Designing a minibinder against a DUF3284 domain protein

How does a small helical protein hold a surface that mixes greasy side chains, positive charges and exposed backbone? That is the problem posed by this site on a DUF3284 domain-containing protein from Lachnospiraceae, where a helix rich in arginine and hydrophobic residues lies beside strands and loops. Burying the polar groups costs them their water, so they need partners in return.

Target sequence: MKVEKVLRAAPDEFFGVIEHSLRYEIEKYGGKAEGTYELCEGFCYDKKIRYKKKEYRMQTELKAFRPPHSYRVLMKSDLGNASVSYEILPNGEDEIRVIYREDTCDEDGNMNTSFGRELFGKMQAGRVKRRLSRMEKYIRSQRMD

Starting binder sequence: SIEIVLSVYDQIDSHEDYIEAVKLDKLLERAANSEDGSFSKKDKAEVYKIIAYFEAKLKERGGNASADEILEKIKKLVDSN

The two are predicted to dock like this:
């Protein structure tokens, strides 16, 4: 699944939101203290997730971390695998083109019906579009302070 | 802060949605591969629970016409089999 959107932001402002969110997760849920780790390709952390009152382990591996332009992670759990990426391109004055990709590492399903996965893809595209708008709004609000 | 909410809830919700979508496709495939093309009572009940899950999520997230259209197709398929 891919979403592409032009935002009124600078590349480093947008990447900064991604990085801040990642550091928050690592420090709150990943068992690492601020200042004790370094974000680079190959960096891994684990967190616990809950699904239907059961607890599962999710491992996140940083596959690309190239501020302010490129971010990619691979997330693995017993519930499934996913890959998420942001590519951030300049788009003239005070604008960026953000290319978001989310792919499921699949079991290579030979399913004759794909309504569930199609439904998921449409819901995710809508959700990501709203997330990008929220990130833009946050960035713009921080400029006023 | 918005950053914290985006980090925690969006990732968790995405994972749950995917799991439910895969379960739905497995149940649909099981019915399609059955001798008469129908759902068992148990599988039909499980499909309706997954439909209810997605209906609730679409309502929480302010709707999505493309997703609603697909969800209606699934309902028609289940209701007729």
């Amino acid at each position: 699944m891919k979403v592409e959107k032009v935002l009124r932001a600078a590349p480093d402002e947008f990447f900064g939101v991604i990085e801040h969110s990642l550091r928050y997760e690592i420090e709150k849920y990943g068992g690492k203290a601020e200042g004790t780790y370094e974000l680079c390709e190959g960096f891994c952390y684990d967190k616990k997730i809950r699904y239907k009152k059961k607890e599962y382990r999710m491992q996140t591996e940083l596959k690309a971390f190239r501020p302010p332009h490129s971010y990619r992670v691979l997330m693995k759990s017993d519930l499934g695998n996913a890959s998420v990426s942001y590519e951030i391109l300049p788009n003239g004055e005070d604008e960026i083109r953000v290319i978001y990709r989310e792919d499921t590492c699949d079991e290579d399903g030979n399913m004759n019906t794909s309504f569930g996965r199609e439904l998921f893809g449409k819901m995710q595209a809508g959700r990501v579009k709203r997330r990008l708008s929220r990130m833009e709004k946050y960035i713009r609000s921080q400029r006023m302070d | 802060s918005i950053e914290i909410v985006l980090s925690v809830y969006d990732q968790i919700d995405s994972h749950e949605d995917y799991i439910e979508a895969v379960k739905l496709d497995k149940l649909l495939e099981r019915a399609a591969n059955s001798e008469d093309g129908s759902f068992s009572k148990k599988d039909k009940a499980e499909v309706y629970k997954i439909i209810a899950y997605f209906e609730a999520k679409l309502k929480e997230r302010g709707g999505n016409a493309s997703a609603d259209e697909i969800l209606e197709k699934i309902k028609k398929l289940v209701d007729s089999n």

All structures and outcomes here are computed rather than measured, with binding changes reflecting how a model rates each variant's interface. Each trial makes substitutions in the parent, the best binder so far, and is compared with it.

Is E3D+D25E+F54L predicted to be deleterious to binding?

Prediction: Yes, severely. In the parent, binder Asp25, on the first helix, hydrogen bonds to the backbone of target Phe115, Gly116 and Arg117 and forms a salt bridge with Arg117. Binder Phe54, on the second helix, rests against target Leu119 and Met123, while binder Glu3 has no steady partner. The variant cannot be placed confidently, and the three effects cannot be separated.

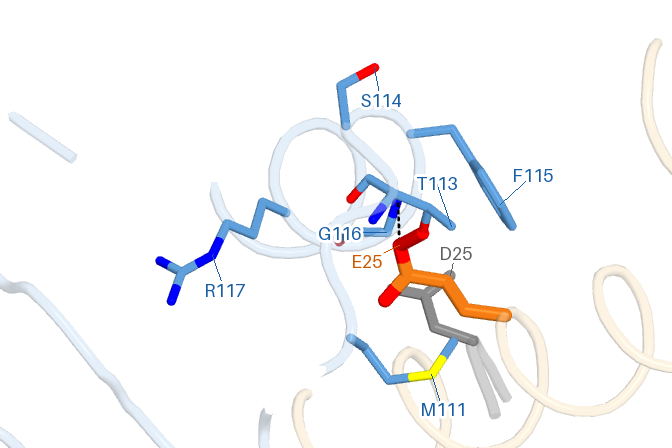
D25E beside target Ser114 to Arg117, with the old side chain gray, the new one orange and target residues blue. Here and below, any dashes link polar atoms that lie close in one sampled model; the text counts only contacts that most of the models share.

In brief, what is the expected effect of L6K+D25N?

Prediction: Diminished binding. Binder loop position 6 makes no lasting contact with either side chain. Asn25 hydrogen bonds to target Ser114 and the Gly116 backbone, but gives up the other backbone bonds and the salt bridge. Asparagine has aspartate's shape without its charge, which suggests that the charge matters.

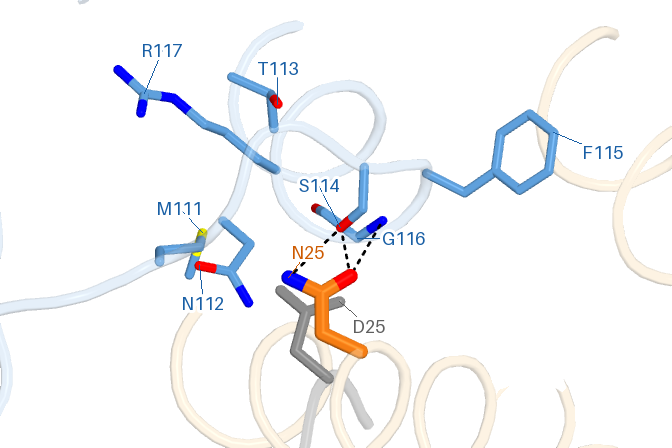
D25N with target Ser114, Phe115, Gly116 and Arg117.

Is modelled binding stronger or weaker with A21W?

Prediction: Much weaker. Binder Ala21, on the first helix, sits against target Gly116, and with tryptophan no reliable pose emerges. Glycine lets a neighboring helix come very close, probably too close to admit an indole ring.

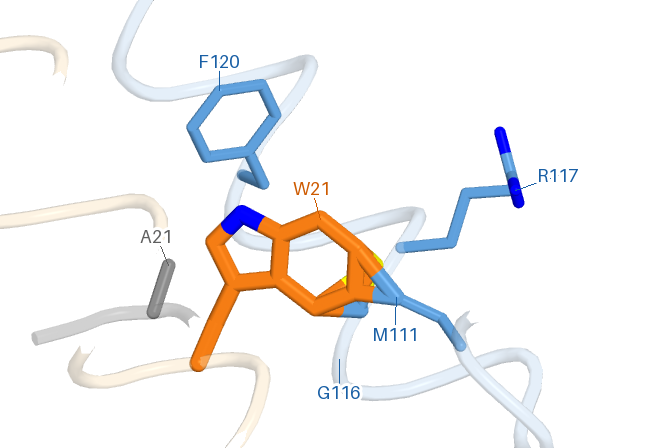
A21W with target Gly116, Arg117 and Phe120.

Does V22S show enhanced predicted affinity over the parent?

Prediction: No, diminished. Binder Val22, next along the helix, only grazes target Met111 and Arg117, yet the serine variant has no dependable pose. Such light contacts do not explain the loss.

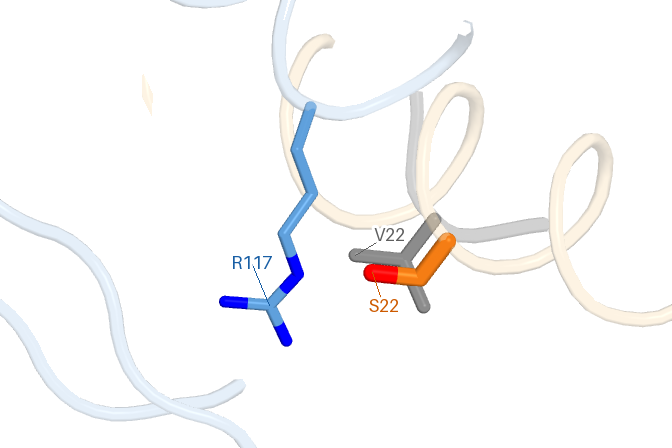
V22S beside target Arg117.

Is A67I expected to harm binding?

Prediction: Yes. On the binder's third helix, isoleucine packs against target Leu119, Lys122 and Met123, which alanine only brushes. Some hydrogen bonds appear elsewhere, but binder Asp25 loses its salt bridge and its bond to the target Phe115 backbone. The added bulk may nudge the binder off a more valuable contact.

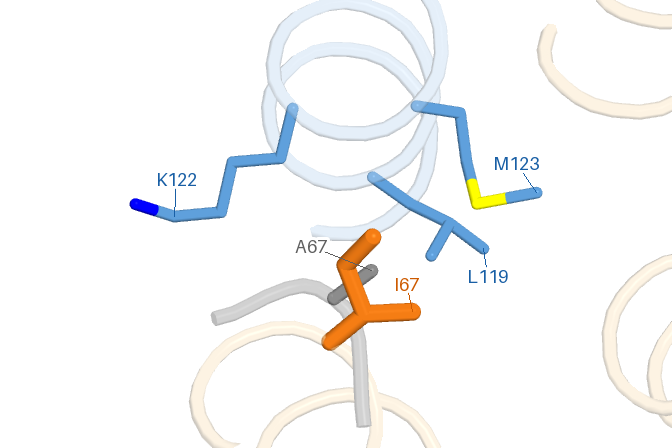
A67I with target Leu119, Lys122 and Met123.

What effect is expected from E3K+H15F+D25L?

Prediction: Greatly diminished binding. The model finds no convincing placement. In the parent, binder His15 lies against target Leu79 and Gly80, and binder Glu3 is free. Leucine at 25 can neither accept backbone hydrogen bonds nor pair with arginine, making it a plausible cause, though it is not tested alone.

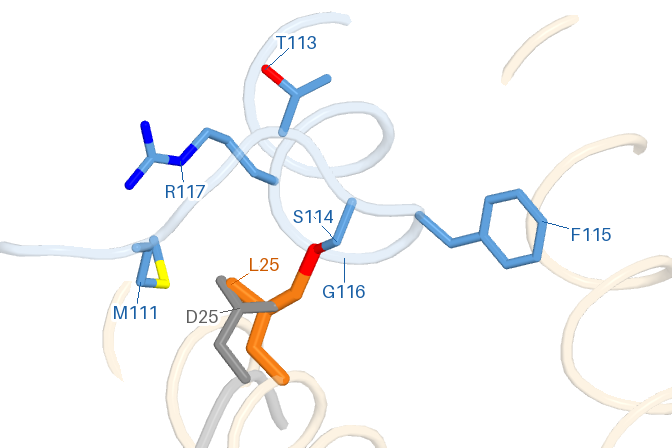
D25L with target Ser114, Phe115, Gly116 and Arg117.

Which word fits the computed binding of R61Q, stronger or weaker?

Prediction: Stronger. Binder Arg61, on the second helix, holds a positive charge close to target Arg127. Neutral glutamine instead packs against target Arg130 and hydrogen bonds to it, so the gain probably comes from trading repulsion for a polar partnership. Elsewhere, binder Glu29 gains a bond to the target Asn112 backbone. This variant becomes the parent.

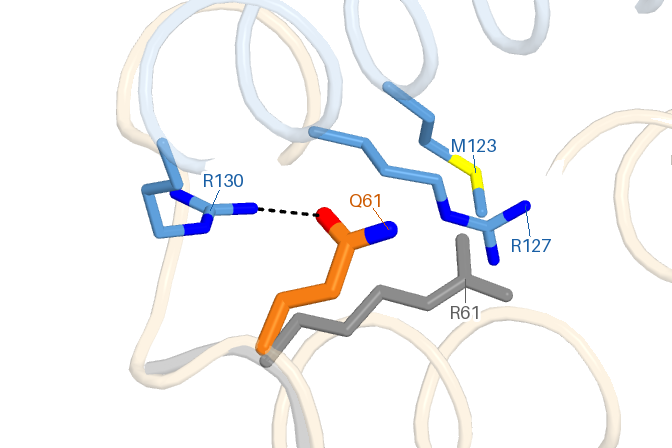
R61Q with target Met123, Arg127 and Arg130.

Does H15L+A21G+Q61R have higher predicted affinity than the parent?

Prediction: No, far lower. Binder His15 hydrogen bonds to target Ser77 and packs on Leu79 and Gly80, whereas leucine scarcely reaches Ser77. Glycine at 21 loosens the contact with target Gly116, and arginine at 61 undoes the previous gain. Binder Asp17 also loses its salt bridge to target Arg127. All three substitutions may contribute.

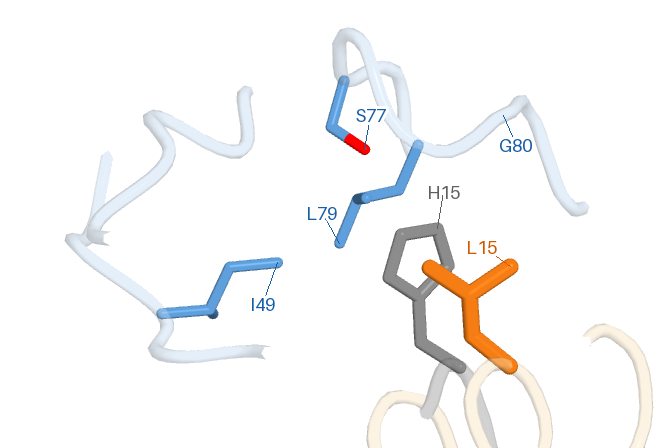
H15L with target Ser77, Leu79 and Gly80.

Is D25E alone predicted to be deleterious?

Prediction: Yes, severely. Glutamate keeps the charge and adds just one methylene. It hydrogen bonds to target Thr113 and the Gly116 backbone, but loses the Phe115 and Arg117 backbone bonds and the salt bridge. These residues begin a target helix, where exposed amide groups welcome a carboxylate, and apparently only the shorter aspartate positions it well.

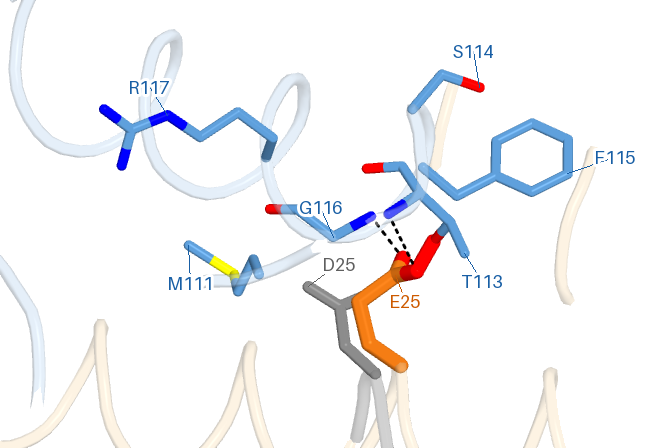
D25E with target Thr113, Phe115, Gly116 and Arg117.

Briefly, what is Y18M+L24N expected to do to binding?

Prediction: Diminish it greatly. Binder Tyr18 hydrogen bonds to target Thr104 and packs against Asp106 and Phe120, while binder Leu24 covers target Gly116. The variant gives up a ring and a hydrophobic contact on the first helix, and its placement is uncertain. Either change could be responsible.

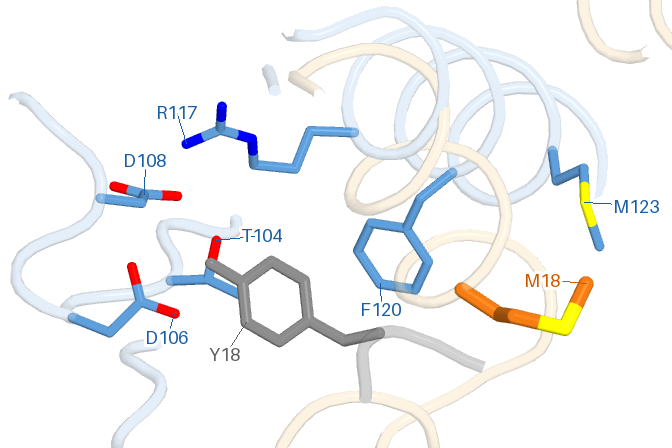
Y18M laid onto the parent's pose, with target Thr104, Asp106 and Phe120.

Is E3K+Y18W+L28F stronger or weaker in the model?

Prediction: Neither; about equal. Binder Trp18 lacks tyrosine's hydrogen bond but still packs on target Thr104 and Phe120, and now on Arg117. Binder Phe28 meets target Thr113 and Phe115 as leucine does, and position 3 stays free. Both helix positions seem to have room for larger rings, without evident benefit. The parent is kept.

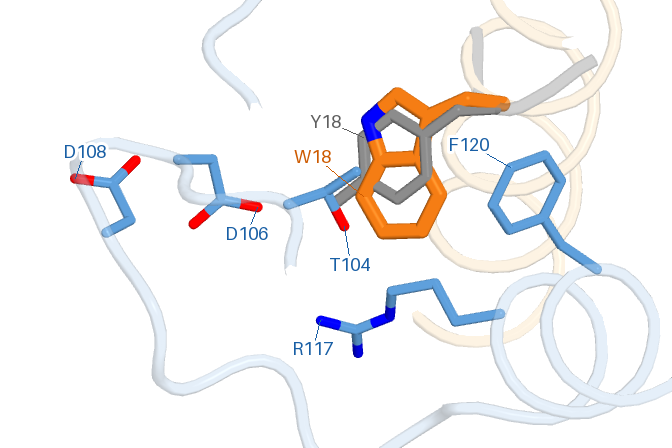
Y18W with target Thr104, Arg117 and Phe120.

Does D25K+E29R enhance predicted affinity?

Prediction: No, it is greatly diminished. Binder Lys25 finds a salt bridge with target Asp106 but abandons the start of the target helix. Binder Arg29 loses glutamate's bonds to the backbone of target Asn112 and Thr113. One new ion pair seems poor compensation for these backbone contacts.

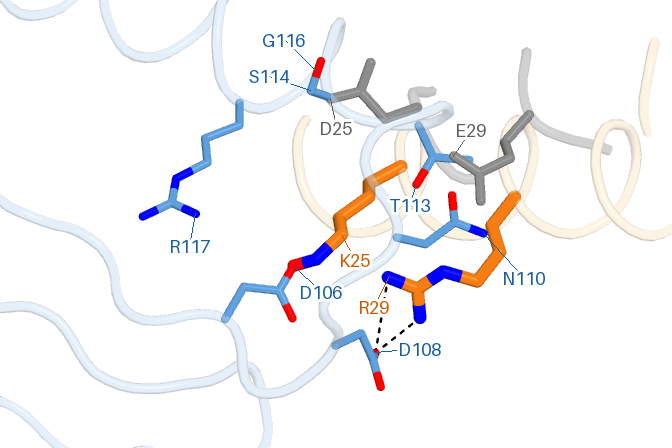
D25K+E29R with target Asp106, Thr113, Gly116 and Arg117.

Is I4L+L6M+A21S expected to be deleterious?

Prediction: No, it is neutral. Binder loop positions 4 and 6 lose their contacts with target Ser21, at little apparent cost. The binder's new Ser21 rests on target Gly116 as alanine does, consistent with a need for a small side chain there. The parent stays.

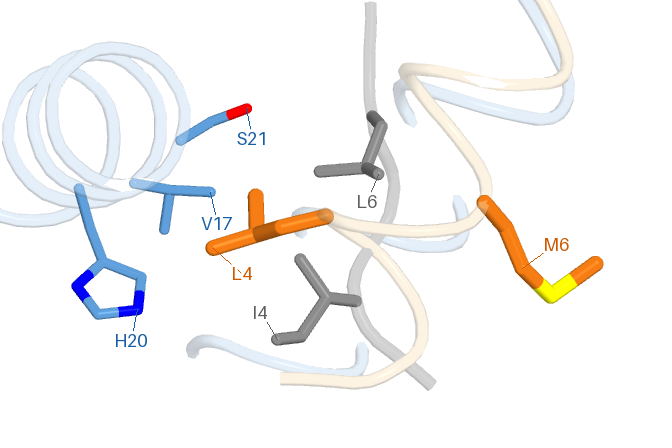
L6M and I4L near target Val17, His20 and Ser21, with the old binder laid onto the new pose.

What is the expected effect of S14F+Y18R+E29D?

Prediction: Enhanced binding. Binder Phe14, on the first helix, gives up serine's hydrogen bonds to target Gln124 and Arg127 and packs against Thr104, Phe120 and Gln124. Binder Arg18 keeps the packing on target Thr104 and Phe120 and bonds to the Leu79 backbone. Binder Asp29 retains the bond to target Asn112 but not to Thr113. Burying a ring may drive the gain, although no trial isolates it. All three carry forward.

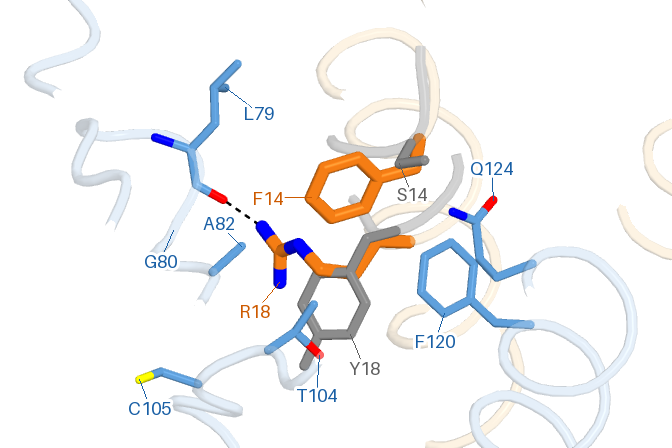
Y18R and S14F with target Leu79, Thr104, Phe120 and Gln124.

Is computed binding stronger or weaker with L6F?

Prediction: Neither; about equal. Binder Leu6 touches target Ser21, and phenylalanine extends this to Val17 and Met135. Extra contact from a possibly mobile loop seems to count for little, and the parent is unchanged.

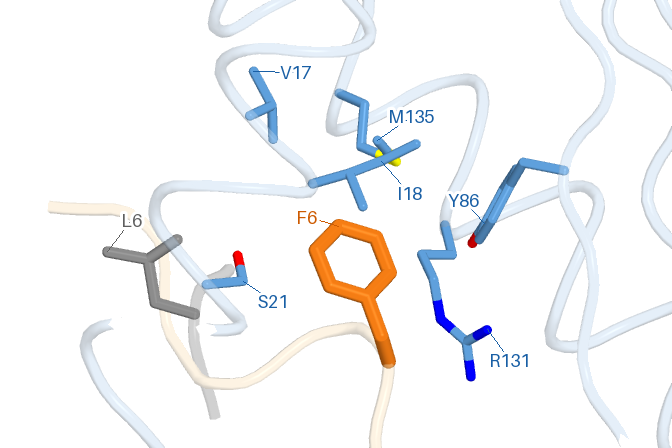
L6F with target Val17, Ser21 and Met135, with the old binder laid onto the new pose.

Does L6M+I12V+V22K show enhanced predicted affinity?

Prediction: No, comparable. Binder Met6 moves from target Ser21 to Val17 and Met135, and binder Val12 just brushes target Arg50. Binder Lys22 forms a salt bridge with target Asp106, which valine only grazes. An exposed ion pair competes with water, which may be why no net gain appears. None is kept.

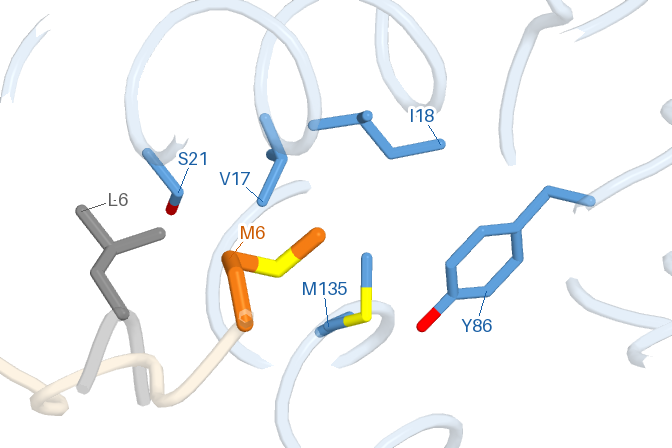
L6M with target Val17, Ser21 and Met135, with the old binder laid onto the new pose.

Is H15F+L28Q predicted to harm binding?

Prediction: No; it is advantageous. Binder His15 packs only on target Leu79 in this parent, while phenylalanine reaches Met58, Met75, Leu79, Gly80, Asn81 and Ala82. Binder Gln28 keeps contact with target Phe115 but not Thr113. The pose shifts, bringing binder Val8 and Tyr9 onto target Ile49, while binder Glu16 and Ile19 leave target Tyr51. Filling a hydrophobic patch is the likely benefit, though the two substitutions are not separated. H15F's earlier poor showing may therefore have come from its companion D25L. Both substitutions are kept.

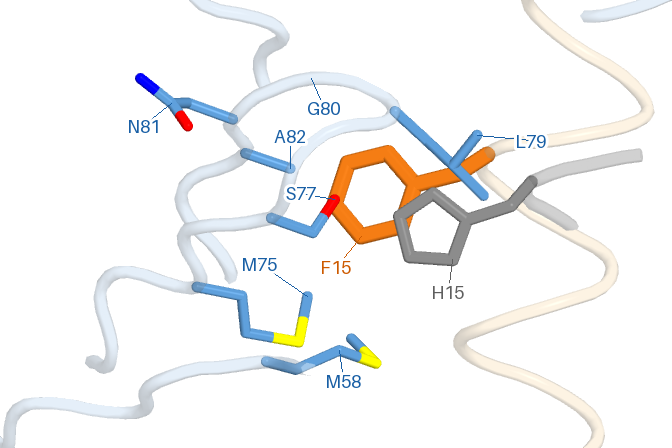
H15F with target Met58, Met75, Leu79 and Ala82.

That variant is the best design overall, carrying S14F+H15F+Y18R+L28Q+E29D+R61Q, and it is predicted to bind far better than the start, with a confidently modelled interface.

Final binder sequence: SIEIVLSVYDQIDFFEDRIEAVKLDKLQDRAANSEDGSFSKKDKAEVYKIIAYFEAKLKEQGGNASADEILEKIKKLVDSN

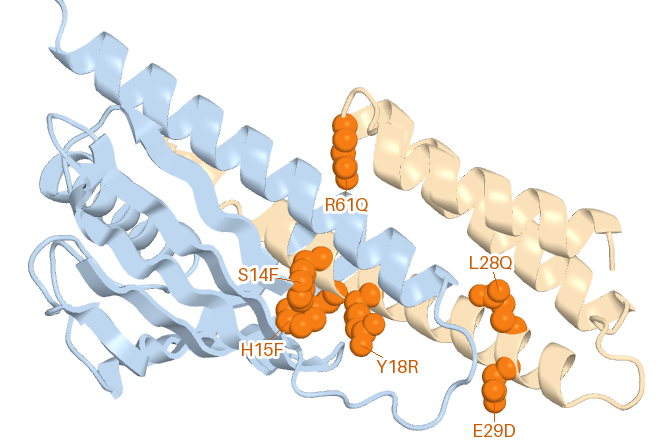
The final complex, with the target pale blue, the binder pale orange and side chains that differ from the start as orange spheres.

What does this target want from a binder? The predictions favor, above all, aspartate at binder position 25, meeting the backbone of target Phe115 to Arg117 and the charge of Arg117. Every variant that replaces it fares worse, even with glutamate or asparagine. They favor a small residue at 21, alanine or perhaps serine, against target Gly116.

The favored design also has phenylalanines at 14 and 15, one against target Phe120 and the other against Met58 and Met75, though each arrives with other substitutions. Position 18 accommodates tyrosine, tryptophan or arginine over target Thr104 and Phe120, and neutral glutamine suits 61. Binder Asp17 pairs with target Arg127, while the hydrophobic Phe54, Leu58, Ile70 and Ile74 cover target Phe115, Leu119 and Met123.

The predictions argue against bulk at 21 or 67, serine at 22, and arginine at 61 beside the target's own arginines. Extra packing from loop position 6 brings no predicted gain, and new contacts are a poor trade when they disturb Asp25.